# Fitting a three-helix minibinder to a CHRD domain

The target is a CHRD domain-containing protein from Vanimicrobiota-type bacterial sequence data, listed under Vulcanimicrobiota bacterium.

Target sequence: MPAAAATSTLTVTLSQQNSSGESGSAVLTQKGADVEVVIALKGAPATAQPAHVHDGTCADLKGVAYPLSNVVGGKSTTTIKGVTIDQLLKGPYAINVHESAADLGKYVACGGITAPSSM

Starting binder: QIVFFDETELKNLPLFAFFEYKTGKPMELSGPSYKTPSYKRLYKQAYKLLEKKFKGMSDEEKDERFEAKQAELVKMFLEEQRKEKEKLAQ

In silico complex, binder last:
Amino acid sequence: MPAAAATSTLTVTLSQQNSSGESGSAVLTQKGADVEVVIALKGAPATAQPAHVHDGTCADLKGVAYPLSNVVGGKSTTTIKGVTIDQLLKGPYAINVHESAADLGKYVACGGITAPSSM
Amino acid sequence: QIVFFDETELKNLPLFAFFEYKTGKPMELSGPSYKTPSYKRLYKQAYKLLEKKFKGMSDEEKDERFEAKQAELVKMFLEEQRKEKEKLAQ
Repeated sequence: MPAAAATSTLTVTLSQQNSSGESGSAVLTQKGADVEVVIALKGAPATAQPAHVHDGTCADLKGVAYPLSNVVGGKSTTTIKGVTIDQLLKGPYAINVHESAADLGKYVACGGITAPSSM
Repeated sequence: QIVFFDETELKNLPLFAFFEYKTGKPMELSGPSYKTPSYKRLYKQAYKLLEKKFKGMSDEEKDERFEAKQAELVKMFLEEQRKEKEKLAQ
């Protein structure tokens, strides 16, 4: 049986929410037992925007599963300890960016953590 | 078991506590770290300290001051964890 290659990198497209004008990507990289998540958004403000991995989909976000570093000037880098990209793919999980600490209920960018559809 | 949290997780403790304090509604938290006694203790501590700081302030003033208070709490929690790690290593 072929050795199944563990997913080593995954790009998640982040689409704007609530007409925010913010969009871009989150690049997940397997770093040993941990996953590095690098968010890059266009159209983001200089102010800090909270970000998380949530259970659910962008259409039906549920509770926070893992915290991410705030997005500042459209950039965020986080290491999630003790998780694999393959575990995150089993979901459903979504990466969501919130407007601000003052308004966590307003979403500005989101993308589902799903396998690429290309073969 | 004692669980230690990194800075990203520690920043979210005051953030979620602030959300609950302002709205009266807890943030829904599903990840395994949020179910630990260590998390629950720190969350209660963060909530009490935010409530004490922000009592009597307007929503605008609380929002303006939150990031500074968050940084203070994270620094405090990191130091507490450092001391606990030292005790366990002895």

The complexes were generated by a model and the binding effects predicted by scoring them, so structures and outcomes alike are computed, not measured.

## Helix 1 and the first loop

Trial 1 combined L15Y/S30T, one swap in the middle of the binder's helix 1 and one in the loop that follows it. Predicted affinity was far lower, and the starting design remained the current lead. L15 had packed against the target's P50, A101 and L104. Y15 kept P50 and A101, lost L104, and picked up N70 through both packing and a hydrogen bond. In the loop, T30 held on to everything S30 had done: the hydrogen bond to target D55, the backbone pairing with V64 and the side-chain bond to V64's backbone, with some packing on G63 besides. The likelier weak spot is therefore position 15, where a larger, partly polar side chain may suit a greasy patch less well than leucine, though the two swaps were never separated.

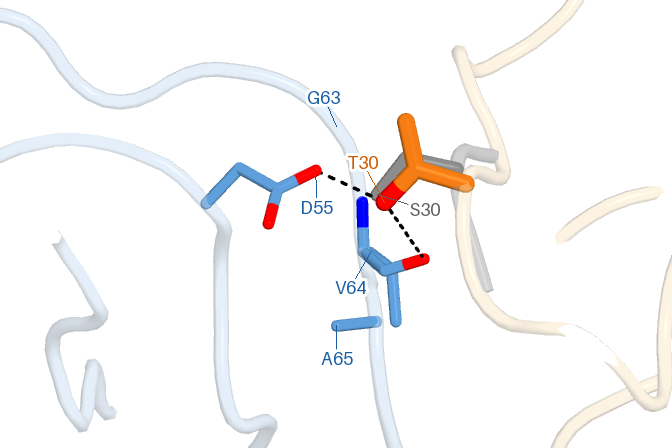
Close-up of S30T, with the old side chain in gray, the new one in orange and target residues D55, G63, V64 and A65 in blue. These views use one predicted model apiece and draw its polar contacts as dashes; only those that persist from model to model count as bonds in the text.

Trial 2 moved further along helix 1 with F19L/K22L. The pair was strongly disfavored by the calculation and was dropped. F19 had packed on target L104, while the side chain of K22 had hydrogen-bonded to the backbone of A102. With both changed, the model no longer settled on a trustworthy arrangement, so there are no new contacts to read. One plausible contributor is K22L, since leucine has no polar group with which to replace lysine's hydrogen bond.

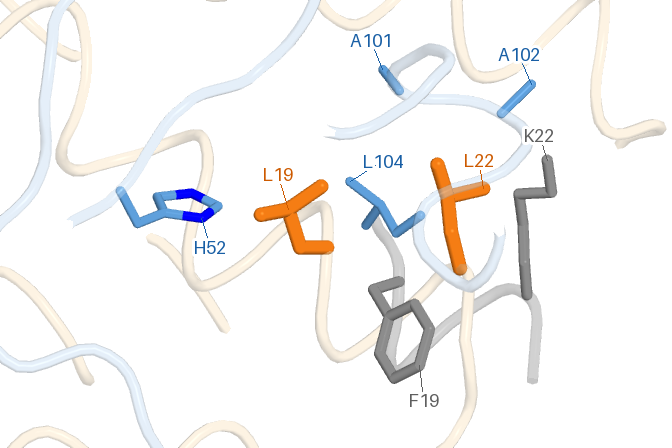
Close-up of F19L and K22L, with target residues H52, A101, A102 and L104.

Trial 3 paired K11Q/F16L, both on helix 1. The combination scored above the starting design and became the current lead. Position 11 made no lasting contact with the target before or after. F16 had packed on the target's H52 and V64, whereas the smaller L16 only grazed H52. Nearby, the loop residue M27 shifted its packing from L104 to V64, and the backbone hydrogen bond between G31 and V64 disappeared. On a simple tally the interface lost contacts, so the contacts don't explain the predicted gain. Nor can it be assigned to either swap alone.

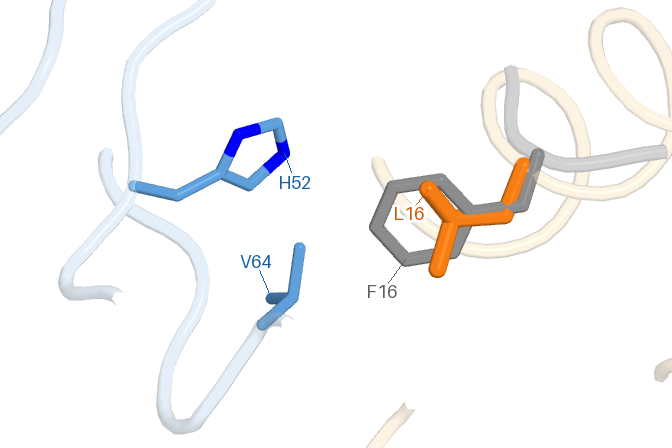
Close-up of F16L, with target residues H52 and V64.

Trial 4 built on that lead with N12D/F18Y/M27I: two swaps on helix 1 and one in the loop. Predicted affinity was higher again, and all three were carried forward. The contacts hardly moved. D12, like N12, hydrogen-bonded to target H52 and packed on P67; Y18, like F18, lay at the margin near A101; and I27 packed on V64 just as M27 had. What changed was chemistry rather than contact: a negative charge at 12, a hydroxyl at 18 and a branched side chain at 27. Which of these mattered, if any one did, the model leaves open.

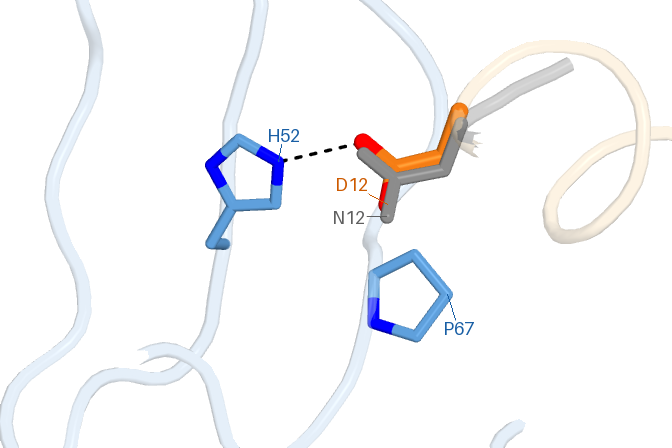
Close-up of N12D, with target residues H52 and P67.

## The helix face and the loop backbone

Trial 5 introduced L16M/K22E/E28A. It was predicted to destabilize the complex severely, and the current lead stayed in place. In that lead, L16 made only slight contact with H52, K22 bonded to the backbone of A102, and E28 paired with V64 through its backbone, not its side chain. The variant gave no reliable pose, so the fate of each contact is unknown. K22E is a reasonable suspect because it reverses the charge at a residue whose side chain had been holding the target, but three swaps came together.

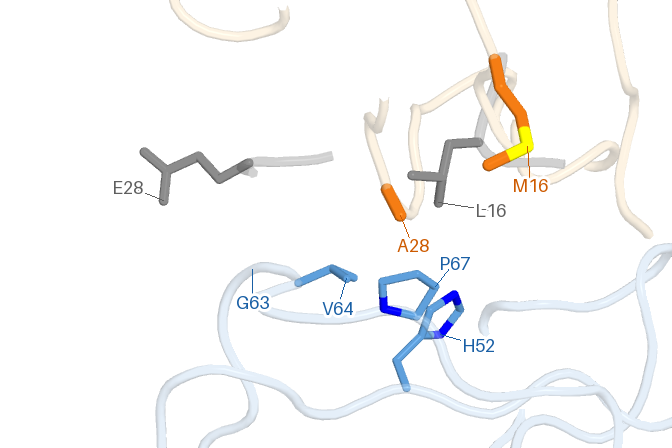
Close-up of E28A and L16M, the variant laid onto the earlier design's pose, with target residues H52, G63, V64 and P67.

Trial 6 tried D12N/L15D/E28I. The result scored far below the current lead and was set aside. Here the binder moved on the target's surface. N12 and D15 had no stable partner left, and I28 made only a weak approach to V64 in place of E28's backbone bond. The shift also cost the packing of I27 on V64 and two salt bridges that the lead made to target K81, from D6 and E9. L15D put a charge where leucine had packed against P50, A101 and L104, and that mismatch may have helped push the binder out of place.

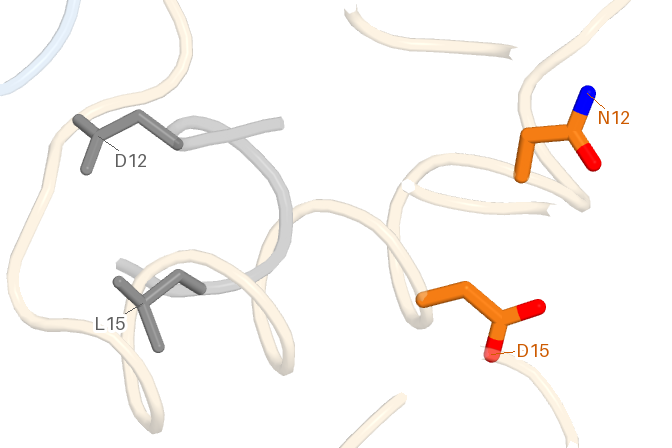
Close-up of L15D and D12N, the old binder laid onto the new pose, with no target residue close enough to be drawn.

## The start of helix 1 and its K81 contact

Trial 7 joined T8S/K22R on helix 1 with F66H on helix 3. Predicted affinity was lower, and the lead did not change. T8 had packed on the target's P67 and L68 and hydrogen-bonded to S69; S8 kept only P67. R22 lost the bond to A102's backbone despite keeping lysine's positive charge. H66 partly made up for this, bonding to that same backbone and packing on both A101 and A102, where F66 had touched A101 alone. Elsewhere, E9 gave up its salt bridge with K81 for packing on P67, while D12 and D63 lost their packing on P67 and A102. The lost polar contacts may outweigh those gained, though no single swap can be blamed.

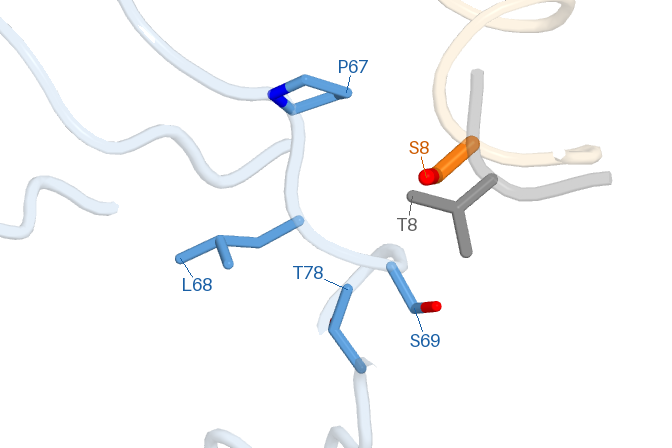
Close-up of T8S, with target residues P67, L68, S69 and T78.

Trial 8 set E9K on helix 1 beside I27N in the loop. The calculation disfavored it heavily, and neither swap was kept. E9 had formed a salt bridge with target K81, and I27 had packed on V64. No dependable pose emerged for the variant. Lysine at 9 would set a positive charge near another one, so repulsion is a fair inference, but I27N also replaced a greasy side chain with a polar one.

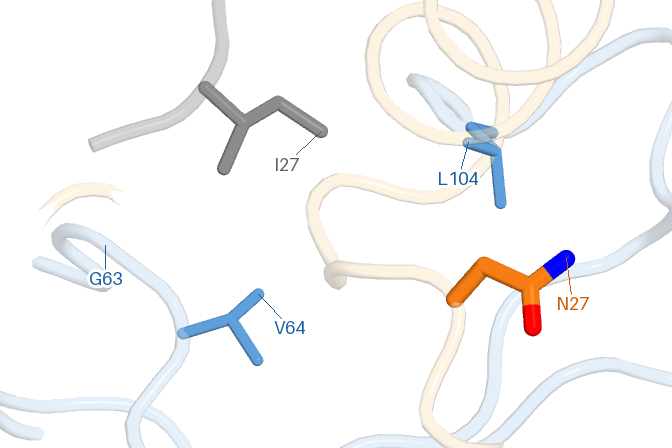
Close-up of I27N, the variant laid onto the earlier design's pose, with target residues G63, V64 and L104.

Trial 9 brought D12H/K22Y/S30V. Predicted affinity fell a long way, and the lead stood. Three polar contacts were at stake: D12 with H52, K22 with the backbone of A102, and the side chain of S30 with D55. The model could not place the altered binder with confidence. Valine cannot make the side-chain hydrogen bond that serine had made, which may be part of the problem, but the other two swaps are just as open to suspicion.

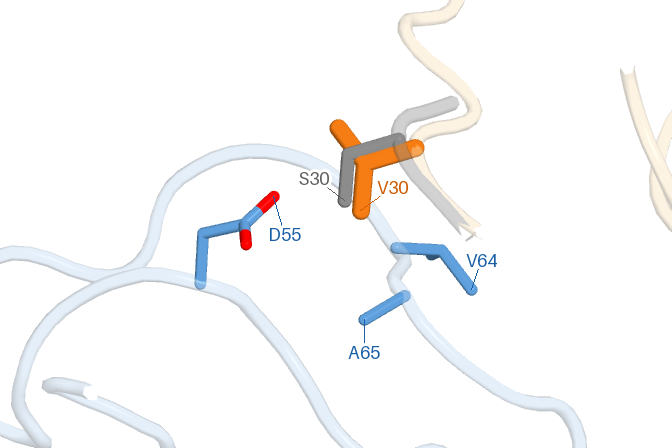
Close-up of S30V, the variant laid onto the earlier design's pose, with target residues D55, V64 and A65.

Trial 10 consisted of E9P/L16I on helix 1 and L29G in the loop. It was predicted to destabilize the complex by a wide margin and was not adopted. Before the swaps, E9 held K81 while L16 and L29 made only light contact, with H52 and V64 respectively. Afterward the modelled interface was too uncertain to interpret. Proline carries no charge, so the salt bridge to K81 could not survive E9P, and that is the clearest loss on offer.

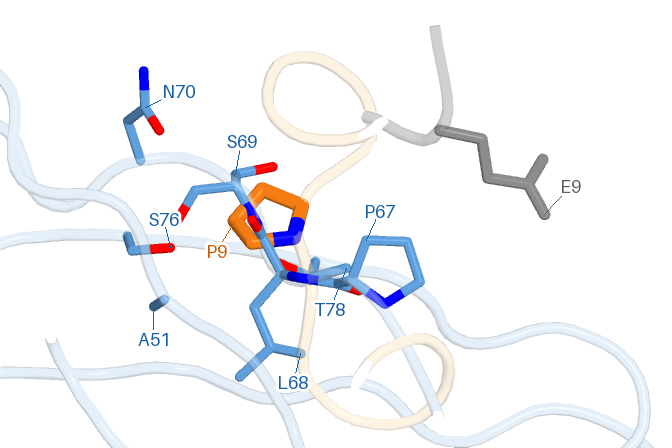
Close-up of E9P, the variant laid onto the earlier design's pose, with target residues A51, P67, L68, S69, N70, S76 and T78.

## The loop over V64, A65 and Y66

Trial 11 stayed in the loop with I27M/G31Y. The pair scored far below the lead, which was retained. M27 packed on target V64 as I27 had. G31, which had only skimmed V64 and A65, became a tyrosine packed on A65 and Y66, while neighboring P32 lost its own packing on Y66. The bulky ring may have displaced P32, trading one contact for another without a net benefit.

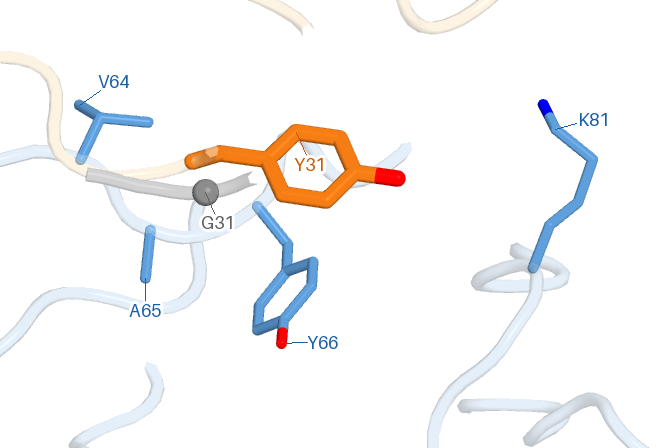
Close-up of G31Y, with target residues V64, A65, Y66 and K81.

Trial 12 combined D12N on helix 1 with G31L/Y34F in the loop. Predicted affinity was much lower, and the lead went on unchanged. N12 reproduced D12's contacts with H52 and P67. L31 packed on A65 and Y66, again with the loss of P32's contact with Y66. F34 kept only P67 of the three residues Y34 had packed against, losing V64 and A65. L29 now packed on V64, but I27 no longer did. The poorer packing around V64 and A65 may explain part of the drop, with the share of each swap unresolved.

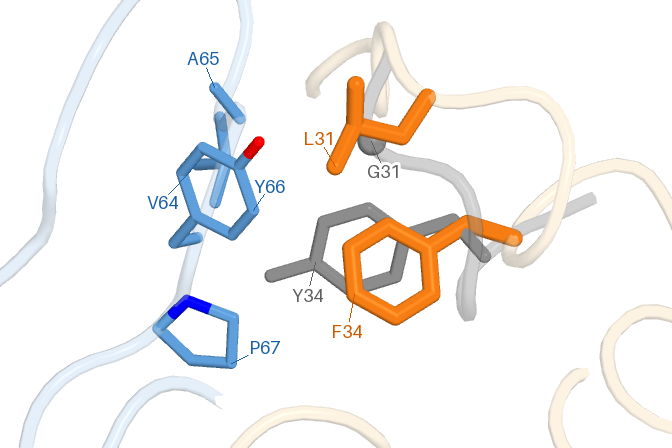
Close-up of Y34F and G31L, with target residues V64, A65, Y66 and P67.

Trial 13 placed P26K/I27M/E28P side by side in the loop. It scored about level with the lead, so the lead was kept. Position 26 had no lasting contact with either side chain. M27 packed on V64 like I27, and P28 preserved the backbone hydrogen bond to V64 while adding some packing on G63. With the main contacts intact, a near-tie is unsurprising.

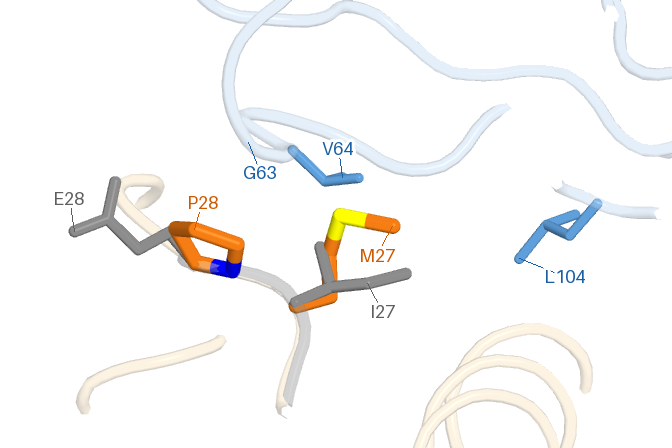
Close-up of I27M and E28P, with target residues G63, V64 and L104.

Trial 14 put L16M on helix 1 together with E28M/Y34W in the loop. The set was disfavored by the calculation and went no further. M16 made light contact with L104 as well as H52, and M28 kept its backbone bond to V64 and also packed on G63. W34 gained side-chain hydrogen bonds to the backbones of V64 and A65 and packed on V64, Y66 and P67. L29 took up packing on V64 as I27 lost it. Most of these changes look like gains, so the contacts don't account for the lower score.

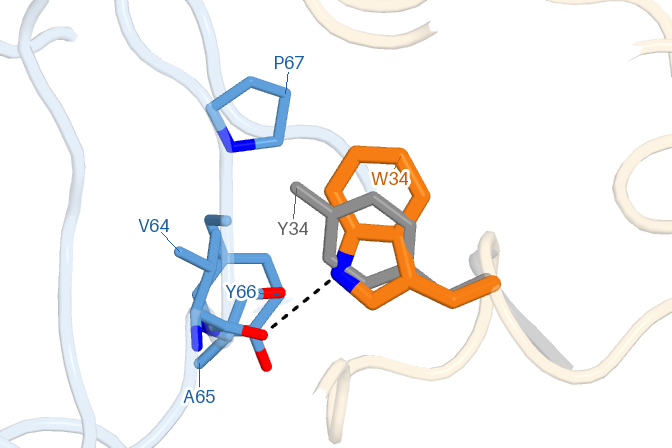
Close-up of Y34W, with target residues V64, A65, Y66 and P67.

## K81, the loop and L104

Trial 15 paired E9K on helix 1 with L29V in the loop. Predicted affinity was far lower, and the lead held. E9's salt bridge with target K81 was again the main contact at risk, since L29 made only a glancing one with V64. No credible pose was obtained. Like charges at binder K9 and target K81 offer a simple possible reason, although L29V was present too.

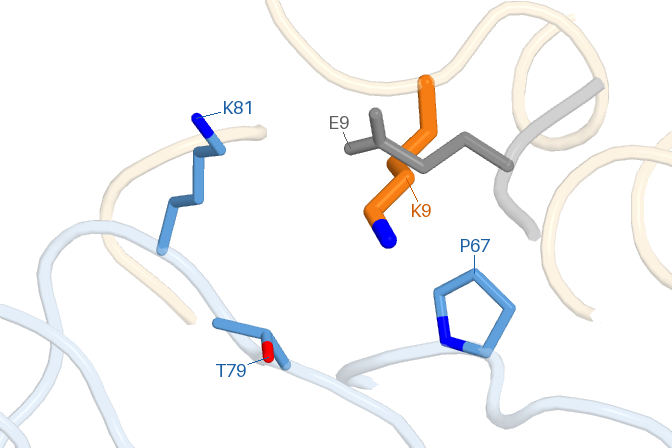
Close-up of E9K, with target residues P67, T79 and K81.

Trial 16 linked D6E, just ahead of helix 1, with G31R in the loop. It scored below the lead and was passed over. E6 kept the negative charge of D6 but only packed on K81, without the salt bridge. R31 packed on A65 and Y66 and hydrogen-bonded to Y66. Meanwhile E9 lost its salt bridge with K81, and T8 lost both its packing on L68 and its hydrogen bond to S69. The new loop contacts may not have repaid those losses near the start of helix 1.

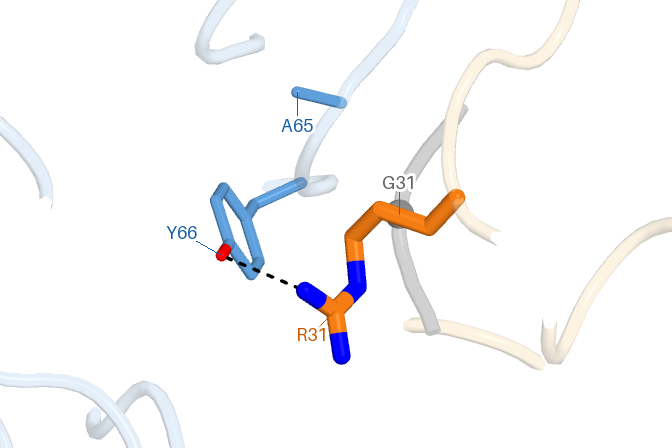
Close-up of G31R, with target residues A65 and Y66.

Trial 17 tested F19K on helix 1 with L29P in the loop. Predicted affinity was lower, and the lead was not replaced. K19 still packed on target L104, and P29 touched V64 as lightly as L29 had. The backbone bond between E28 and V64 vanished, while G31 gained one with A65. A charged side chain may be a poorer match than an aromatic ring for greasy L104, but the rearranged loop could matter as much.

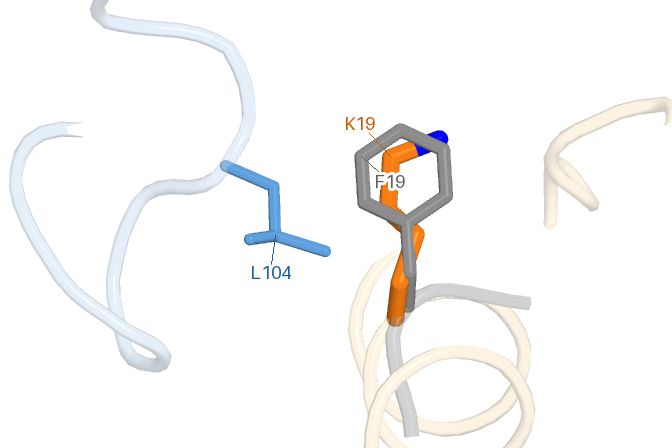
Close-up of F19K, with target residue L104.

## The best design

The best design overall was the one from trial 4, carrying K11Q/F16L and N12D/F18Y/M27I. It scored above the starting design, with a confidently modelled interface.

Final binder: QIVFFDETELQDLPLLAYFEYKTGKPIELSGPSYKTPSYKRLYKQAYKLLEKKFKGMSDEEKDERFEAKQAELVKMFLEEQRKEKEKLAQ

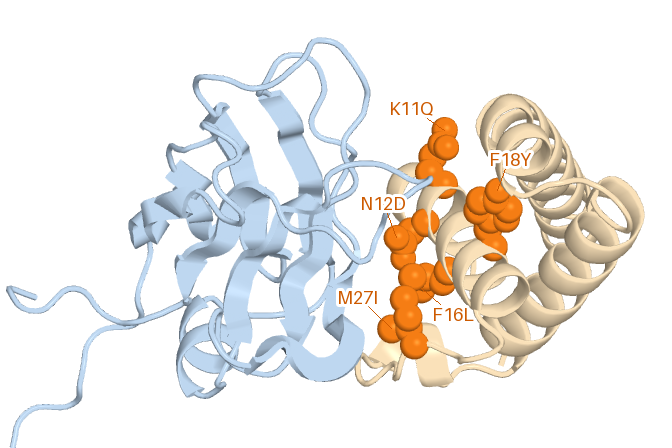
The whole final complex, with the target in pale blue, the binder in pale orange and the side chains that differ from the start as orange spheres.

## What this target wants from a binder

The predictions favor a greasy helix face against the target's P50, A101 and L104. L15 and F19 fill that role; tyrosine or aspartate at 15, and leucine or lysine at 19, all came in lower-scoring sets. Position 16 did better in company with leucine than with phenylalanine, and sets bringing methionine or isoleucine there did not improve on it.

Around that patch, polar residues need specific partners. A negative charge at 9 suits target K81: both sets with lysine there, and the one with proline, scored far lower. D6 also pairs with K81, and the longer glutamate did not keep that salt bridge. K22 is best left as lysine, since sets with leucine, glutamate, arginine or tyrosine all fell. T8 reaches L68 and S69, contacts that serine lost. At 12, aspartate is the favored choice, but asparagine can make the same contacts, so its advantage remains uncertain.

In the loop, a greasy side chain at 27 suits V64, and methionine seems tolerable there given the near-tie. Position 28 works mainly through its backbone, and even proline kept that bond. S30 links to D55, a contact threonine can keep but valine cannot. G31 is best left small: tyrosine, leucine and arginine all gained contacts with A65 and Y66, yet every set containing them scored lower. Y34 is also best kept, as sets with phenylalanine or tryptophan fell.

The wider lesson is that more contacts did not reliably mean a better predicted binder. Because the swaps were made in groups, these preferences are starting points for single-swap tests, not settled rules.